# Fitting a minibinder to a Nocardia recombinase family protein

How does a small helical protein hold on to a surface that mixes charge, aromatic rings and bare backbone? This site on a recombinase family protein from Nocardia offers an arginine-rich N-terminus, the end of a helix, and short strands with acidic residues nearby. A binder has to pay for every polar group it takes out of water there.

Target sequence: MRRRPAAVGYLRRDVSGARQQWDEVLIRSLAQRFGYDLSKTVVFGAETEDTVGRLMNVARRLGTDAVIVPSAAHFDGDVPGELVQVCDVITVAPEYTYARRPSSPFADEVQGPRPA

Starting binder, 81 residues: MEEEIRSLERAIRAIEERMEEKGEEYISARDFYELMKPYLPGLSPELVETIKKIASGNGLIALRAFRYRLWERLEELRRRR

Predicted structure:
Amino acid sequence: MRRRPAAVGYLRRDVSGARQQWDEVLIRSLAQRFGYDLSKTVVFGAETEDTVGRLMNVARRLGTDAVIVPSAAHFDGDVPGELVQVCDVITVAPEYTYARRPSSPFADEVQGPRPA
Amino acid sequence: MEEEIRSLERAIRAIEERMEEKGEEYISARDFYELMKPYLPGLSPELVETIKKIASGNGLIALRAFRYRLWERLEELRRRR
Repeated sequence: MRRRPAAVGYLRRDVSGARQQWDEVLIRSLAQRFGYDLSKTVVFGAETEDTVGRLMNVARRLGTDAVIVPSAAHFDGDVPGELVQVCDVITVAPEYTYARRPSSPFADEVQGPRPA
Repeated sequence: MEEEIRSLERAIRAIEERMEEKGEEYISARDFYELMKPYLPGLSPELVETIKKIASGNGLIALRAFRYRLWERLEELRRRR
């Protein structure tokens, strides 16, 4: 393995409300526990249009392996399938992973060596 | 310290074997606990708590990411030798 898996945090400030700083801490804590390099947390407001599309563009640009969110409420209760096609989506509460690729073929020695 | 290093090396190898032999990128929380359970006695209390917290969830864990988490601890210990 050559590169640490990358994560981007996501939240809506209008959904987090007074808990926003706590939600940001929870995102960082999950990333650390699960082994992700958390590059940043994207915060949108209620007025932001096309939040899912913007988040997908950020994830693609940064080469993101997982988006970490406090809960599905930040997607109005439904984690978008189109986002999951780009990267994993992990909720903090409840802790749950919406996996992009439930399986992959093993034929490549790229995985064989440890992190070097 | 040597026991912890050995346990980490074995846990990492177990993850790598699961990924290679079964072609799995993800593991259920239940299967994750069973995979890590043999190595818990030799791991630090902090890492044991982390593993148990992950295992108490209901979702999938990305094996590549958690392998890196274990590798970080292993490299930290190797630097202290």

Every structure and binding effect described here is predicted by computer, not measured. Each trial makes its replacements in the running best binder and is compared with it.

## The binder's loops and fourth helix

Q: Binder Gly23 grazes target Ser103 and Ser104, while binder Phe66 shares a backbone hydrogen bond with target Phe34. What is the predicted net effect of G23Y with F66W?

A: A large net loss in binding. No reliable bound arrangement emerges. Both replacements add bulk, but either could be responsible.

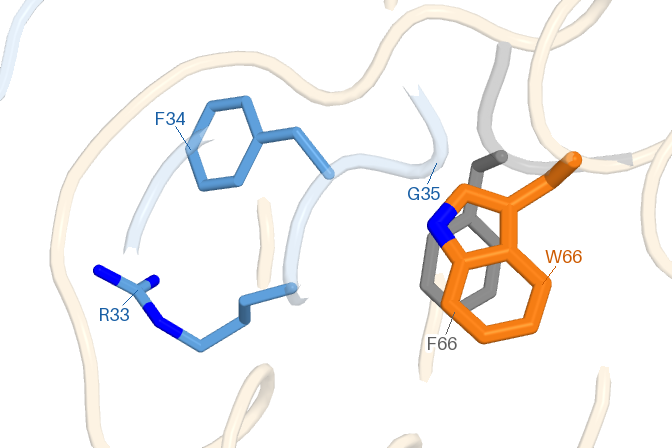
F66W beside target Arg33, Phe34 and Gly35, with the old side chain gray, the new one orange and target residues blue. In every panel, a dashed line is a polar contact in that particular model; the description keeps to bonds found in a majority of the models.

Q: Binder Gly57 brushes target Glu95; binder Met19 and Trp71 have no lasting target contact. Is M19D, G57R and W71L predicted to improve on the running best?

A: No, a step backward. The binder's placement becomes uncertain, so the contacts cannot explain why.

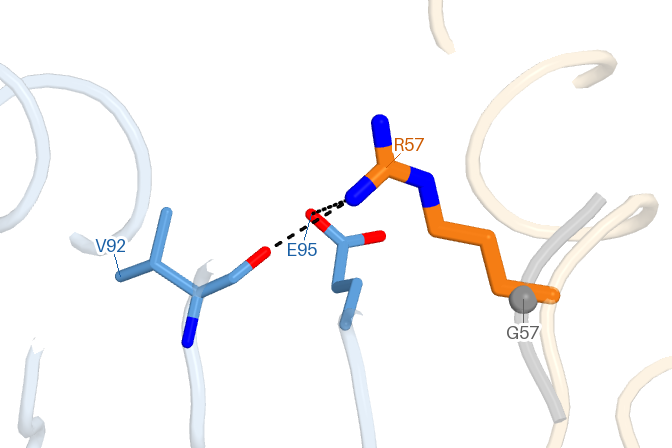
G57R near target Val92 and Glu95.

Q: In a binder loop, Asn58 skims target Glu95 and Tyr96, and Ala62 skims target Tyr36. Could N58G with A62N strengthen binding?

A: Yes, it likely gives a large boost, and both carry forward. Gly58 forms backbone hydrogen bonds with target Glu95 and Thr97, while Asn62 lightly meets target Tyr36 and Asp88. Binder Glu25 gains a salt bridge to target Arg2. Glycine's flexibility may help the loop fit, though neither replacement is tested alone.

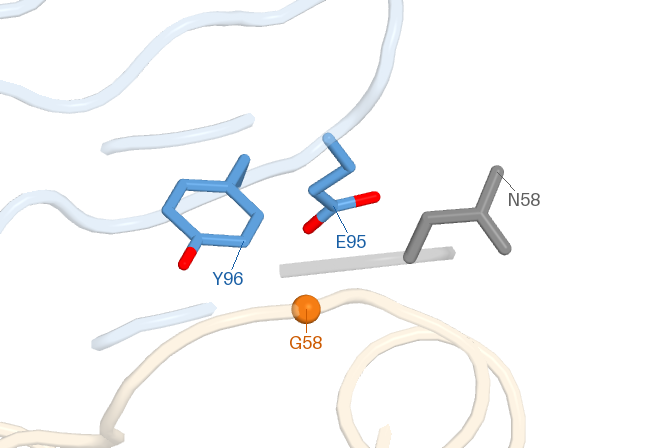
N58G beside target Glu95 and Tyr96.

Q: Binder Leu60 hydrogen-bonds through its backbone to target Thr97 and rests on Ala99. Binder Phe66 bonds to target Phe34, and binder Arg69 lies against target Arg33. How does L60A, F66I and R69K compare?

A: It probably underperforms the running best by far, with no dependable docking. Shrinking the leucine and phenylalanine may remove supporting packing.

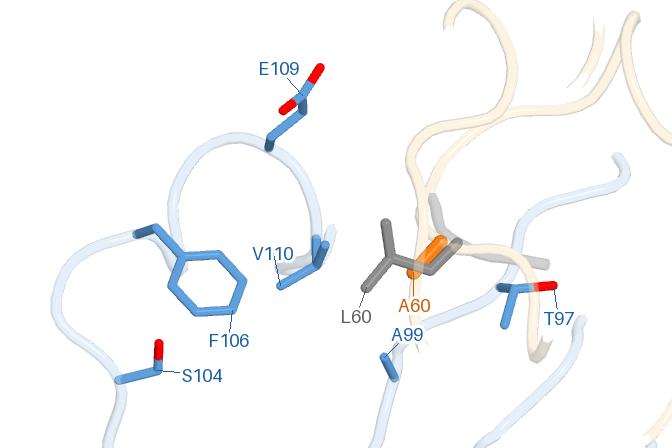
L60A with target Thr97, Ala99 and Phe106.

Q: Binder Ile27 makes no stable target contact, Phe66 bonds to target Phe34, and Glu72 forms a salt bridge with target Arg4. Does I27R, F66T and E72Q give better predicted affinity?

A: No, much poorer. Arg27 finds no partner, Thr66 only grazes target Phe34, and neutral Gln72 gives up the salt bridge. The binder's Glu25 bridge also goes. These losses plausibly outweigh a new hydrogen bond from binder Asn62 to target Asp88.

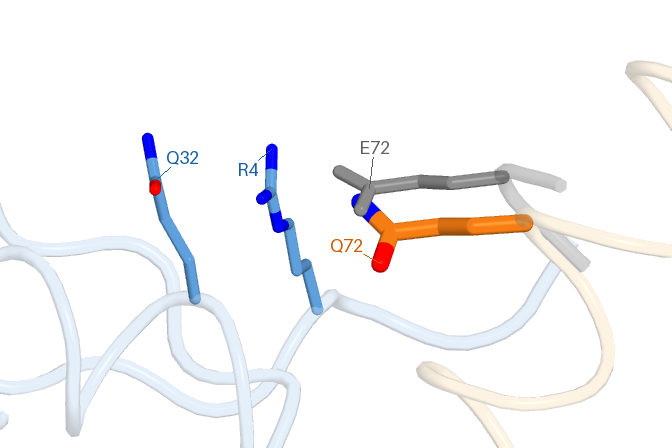
E72Q near target Arg4 and Gln32.

## Around the target's N-terminus and helix end

Q: Binder Ile54 rests on target Phe34. Binder Tyr68 lies along target Met1 and Arg3 to Pro5, hydrogen-bonding to the Arg2 backbone. What do I54Y and Y68W do?

A: They are predicted to impair binding severely. Both keep their partners, but binder Thr50 and Lys53 leave target Arg33, and binder Gly58 loses its bond to target Glu95. The extra bulk may shift the binder.

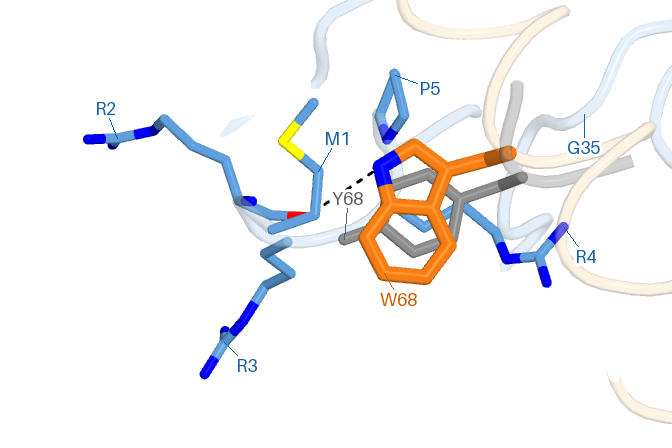
Y68W with target Met1 through Pro5 and Gly35.

Q: With binder Phe66 bonded to target Phe34 and binder Tyr68 along the target's N-terminus, what is the net effect of F66M and Y68I?

A: A large predicted loss, with no credible bound structure. Both positions stay hydrophobic, which suggests that at least one also needs its ring's shape.

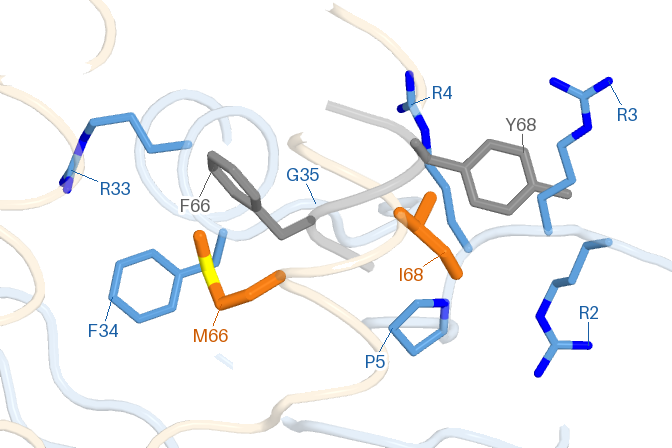
F66M and Y68I near target Arg2 through Pro5 and Arg33 through Gly35.

Q: Binder Ala65 nestles against target Pro5, Gly35 and Tyr36. Is A65T predicted to be an improvement?

A: No, a big step backward. Thr65 keeps target Pro5 and Tyr36 but loses Gly35, and binder Glu25 and Arg64 part from target Arg2. New hydrogen bonds from binder Asn62 and Tyr68 do not compensate. Threonine branches right next to the backbone, which probably suits this snug spot poorly.

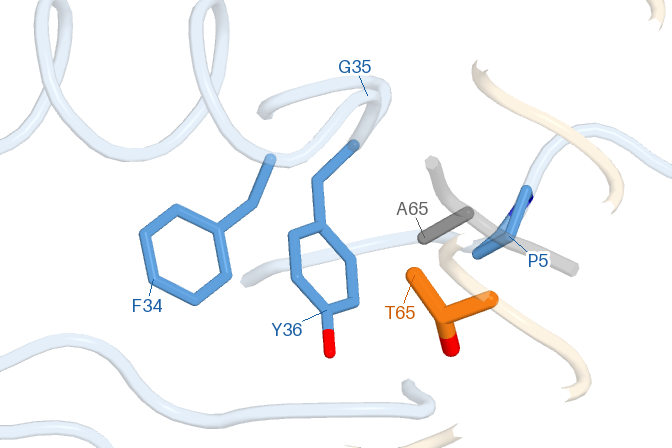
A65T among target Pro5, Phe34, Gly35 and Tyr36.

Q: Thr50, in the binder's third helix, leans on target Arg33. Could T50D tighten the complex?

A: Yes, it likely boosts binding greatly, and it carries forward. Asp50 still lies against target Arg33, now joined by binder Ile54. No salt bridge appears, but a negative charge plausibly suits the arginine, especially with the binder's positive Lys53 and Arg69 nearby.

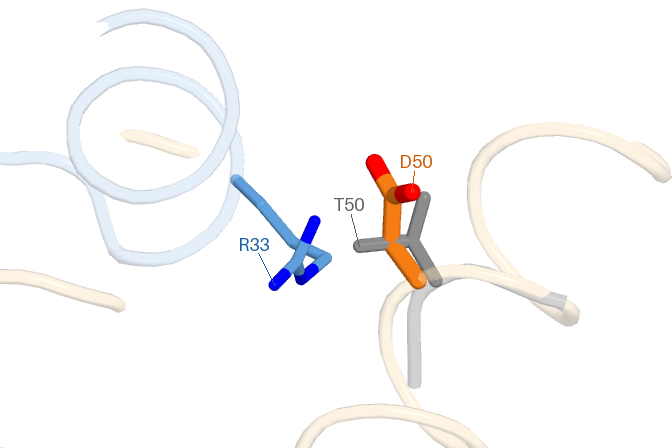
T50D beside target Arg33.

Q: Binder Tyr68 covers target Met1 through Pro5 and hydrogen-bonds to the Arg2 backbone. How does Y68F compare?

A: It probably matches the running best, so tyrosine stays. Phe68 loses target Arg2 but keeps the other neighbors, suggesting that the ring matters more than its hydroxyl.

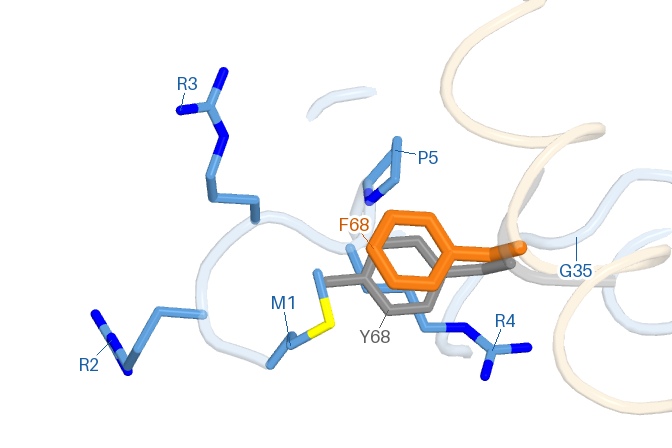
Y68F with target Met1 through Pro5 and Gly35.

Q: Binder Arg64 meets target Pro5, hydrogen-bonds to the Arg3 backbone and forms a salt bridge with target Asp65. Binder Ala65 and Tyr68 sit as before. Does R64I, A65I and Y68F raise predicted affinity?

A: No, it falls sharply. Ile64 loses hold of the target, Ile65 loses target Gly35, and binder Phe66 loses its backbone bond. Since Y68F alone is neutral, the isoleucines are the likelier cause.

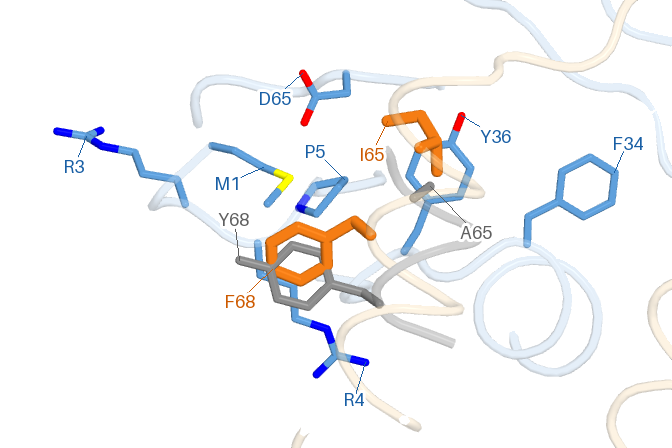
A65I and Y68F near target Arg3, Arg4, Pro5, Phe34 and Tyr36.

## The binder's body and its loop along the target strand

Q: Ser7, in the binder's first helix, has no persistent target contact. What does S7A do?

A: It leaves predicted binding essentially unchanged and is not kept. Ala7 has no target partner either, which probably explains the indifference.

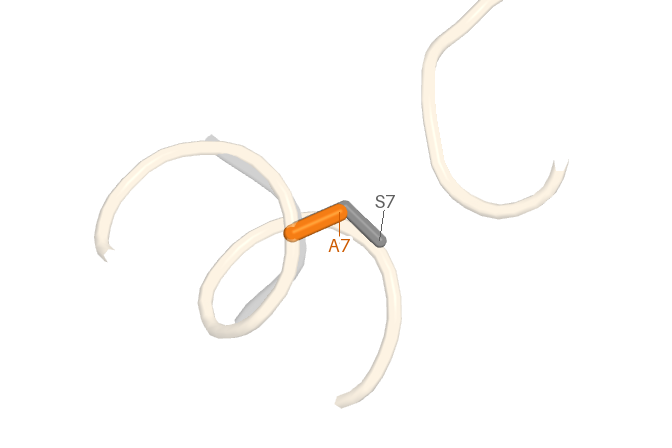
S7A, with no target residue near enough to draw.

Q: Binder Gly58 bonds to the backbone of target Glu95 and Thr97. Binder Leu60 bonds to target Thr97 and rests on Ala99, while binder Trp71 touches target Met1. What is the net effect of G58N, L60S and W71Y?

A: A large predicted loss. Asn58 meets target Tyr96 but drops the Glu95 bond, Ser60 leaves target Ala99, and Tyr71 keeps target Met1. A salt bridge from binder Lys53 to target Glu95 also disappears. A poorer loop fit seems likely.

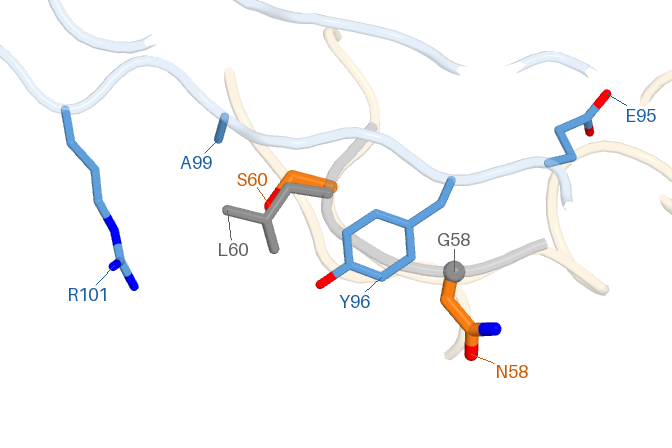
G58N and L60S near target Glu95, Tyr96, Ala99 and Arg101.

Q: Binder Asn62 brushes target Tyr36 and Asp88, and binder Arg69 lies against target Arg33. Is N62Y with R69Q predicted to be an improvement?

A: No, a step backward. Tyr62 settles against target Pro5 and Tyr36, and Gln69 bonds to the target's Arg33 backbone. However, binder Lys53 loses its salt bridge and binder Arg64 its bond to target Arg3, perhaps the greater cost.

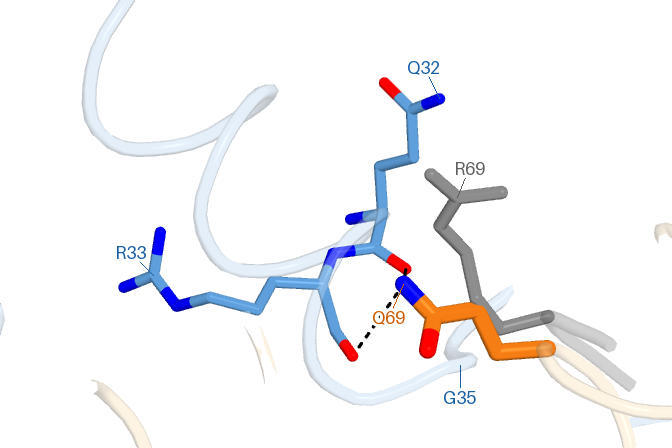
R69Q beside target Gln32, Arg33 and Gly35.

## The fourth helix and its neighbors

Q: Binder Ile12 and Ala29 have no regular target contact; binder Ala65 sits against target Pro5, Gly35 and Tyr36. Could I12V, A29P and A65P strengthen binding?

A: Yes, they likely boost it, and all carry forward. Val12 and Pro29 remain off the interface, while Pro65 keeps alanine's partners, Gly35 included. Binder Asn62 bonds to target Asp88 and binder Arg69 to the target's Arg33 backbone, though binder Arg64 loses its Arg3 bond. Proline can suit a helix's first turn and may steady this one, but the credit cannot be divided.

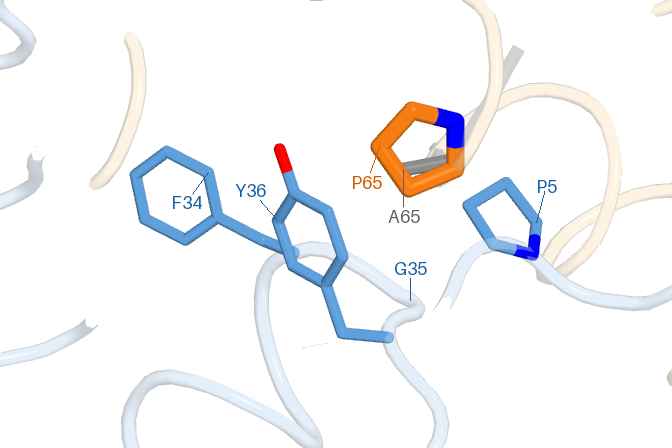
A65P among target Pro5, Phe34, Gly35 and Tyr36.

Q: Binder Arg64 touches target Pro5, pairs with target Asp65 and lies near target Arg2. Binder Pro65 contacts target Pro5, Gly35 and Tyr36, and binder Tyr68 covers target Arg3 to Pro5. How does R64E, P65I and Y68I compare?

A: It probably underperforms badly. Glu64 disengages, possibly repelled by target Asp65. Ile65 again loses target Gly35, Ile68 keeps only target Pro5, and binder Phe66 loses its backbone bond.

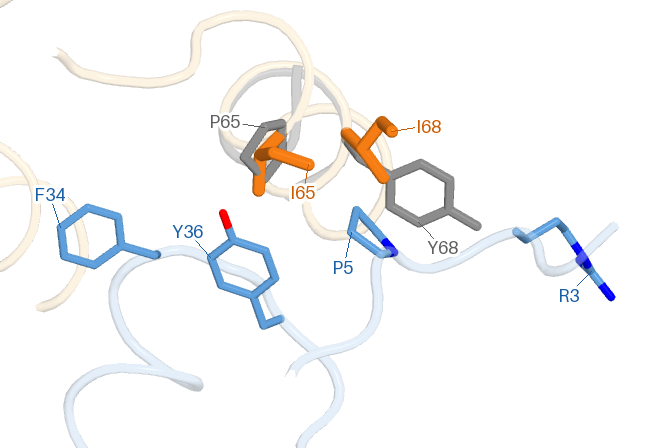
P65I and Y68I near target Arg3, Pro5, Phe34 and Tyr36, with the old binder overlaid on the new pose.

Q: Binder Gly58 bonds to target Glu95 and Thr97, and binder Tyr68 covers target Arg3 to Pro5. Does G58S with Y68R give better predicted affinity?

A: No, poorer. Ser58 keeps its bonds and touches target Tyr96, but binder Leu60 loses its bond to the target's Thr97 backbone. Arg68 retains only target Pro5, perhaps because the neighboring arginines repel it.

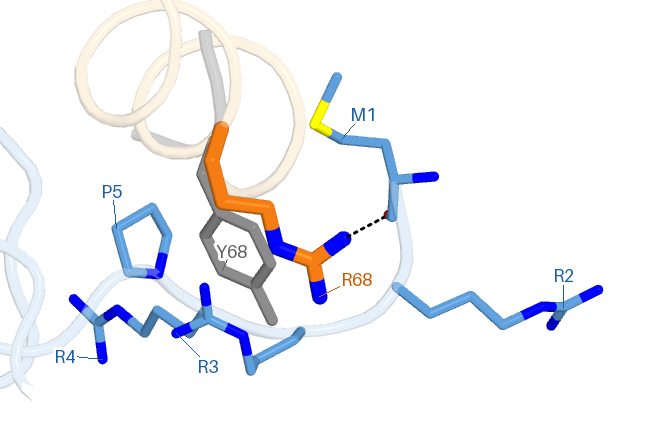
Y68R with target Met1 through Pro5.

Q: Binder Asp50 lies against target Arg33, Arg67 has no stable target contact, and Glu72 pairs with target Arg4. What do D50W, R67K and E72R do?

A: They are predicted to impair binding. Trp50 touches target Gln32 and Arg33, Lys67 stays uninvolved, and Arg72 puts a like charge beside target Arg4. Binder Arg64, Tyr68 and Arg69 also shed contacts. Removing acids that face arginines is the likely cost.

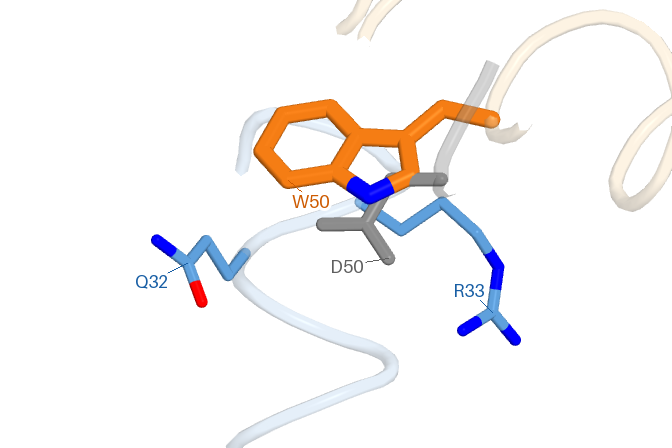
D50W beside target Gln32 and Arg33.

## What this target wants

The best design overall carries I12V, A29P, T50D, N58G, A62N and A65P, and is predicted to bind far better than the start.

Final binder: MEEEIRSLERAVRAIEERMEEKGEEYISPRDFYELMKPYLPGLSPELVEDIKKIASGGGLINLRPFRYRLWERLEELRRRR

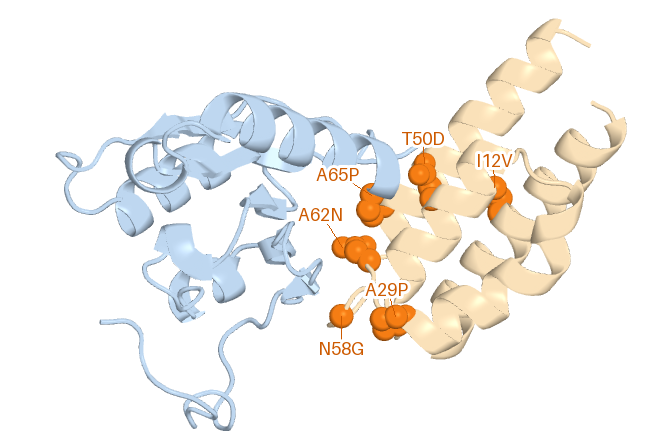
The final complex, with the target pale blue, the binder pale orange and side chains that differ from the start as orange spheres.

The predictions favor acids facing the target's arginines, most clearly binder Asp50 by target Arg33 and, less directly, binder Glu72 by target Arg4. Binder Arg64 supplies the opposite charge for target Asp65. In the binder's loop, they favor Gly58 and Leu60 hydrogen-bonding along target Glu95 to Thr97, with Asn62 toward target Asp88.

At the center, they favor compact alanine or proline at binder position 65, against target Pro5, Gly35 and Tyr36. Binder position 68 takes tyrosine or phenylalanine along the target's N-terminus. Binder Ile54 and Phe66 seem best retained by target Phe34, although they are only ever replaced alongside other residues.

The predictions disfavor threonine at binder position 65, and probably isoleucine too. With less certainty, they also argue against non-aromatic residues at 68, larger rings at 54, 66 or 68, and new positive charges facing the target's arginines.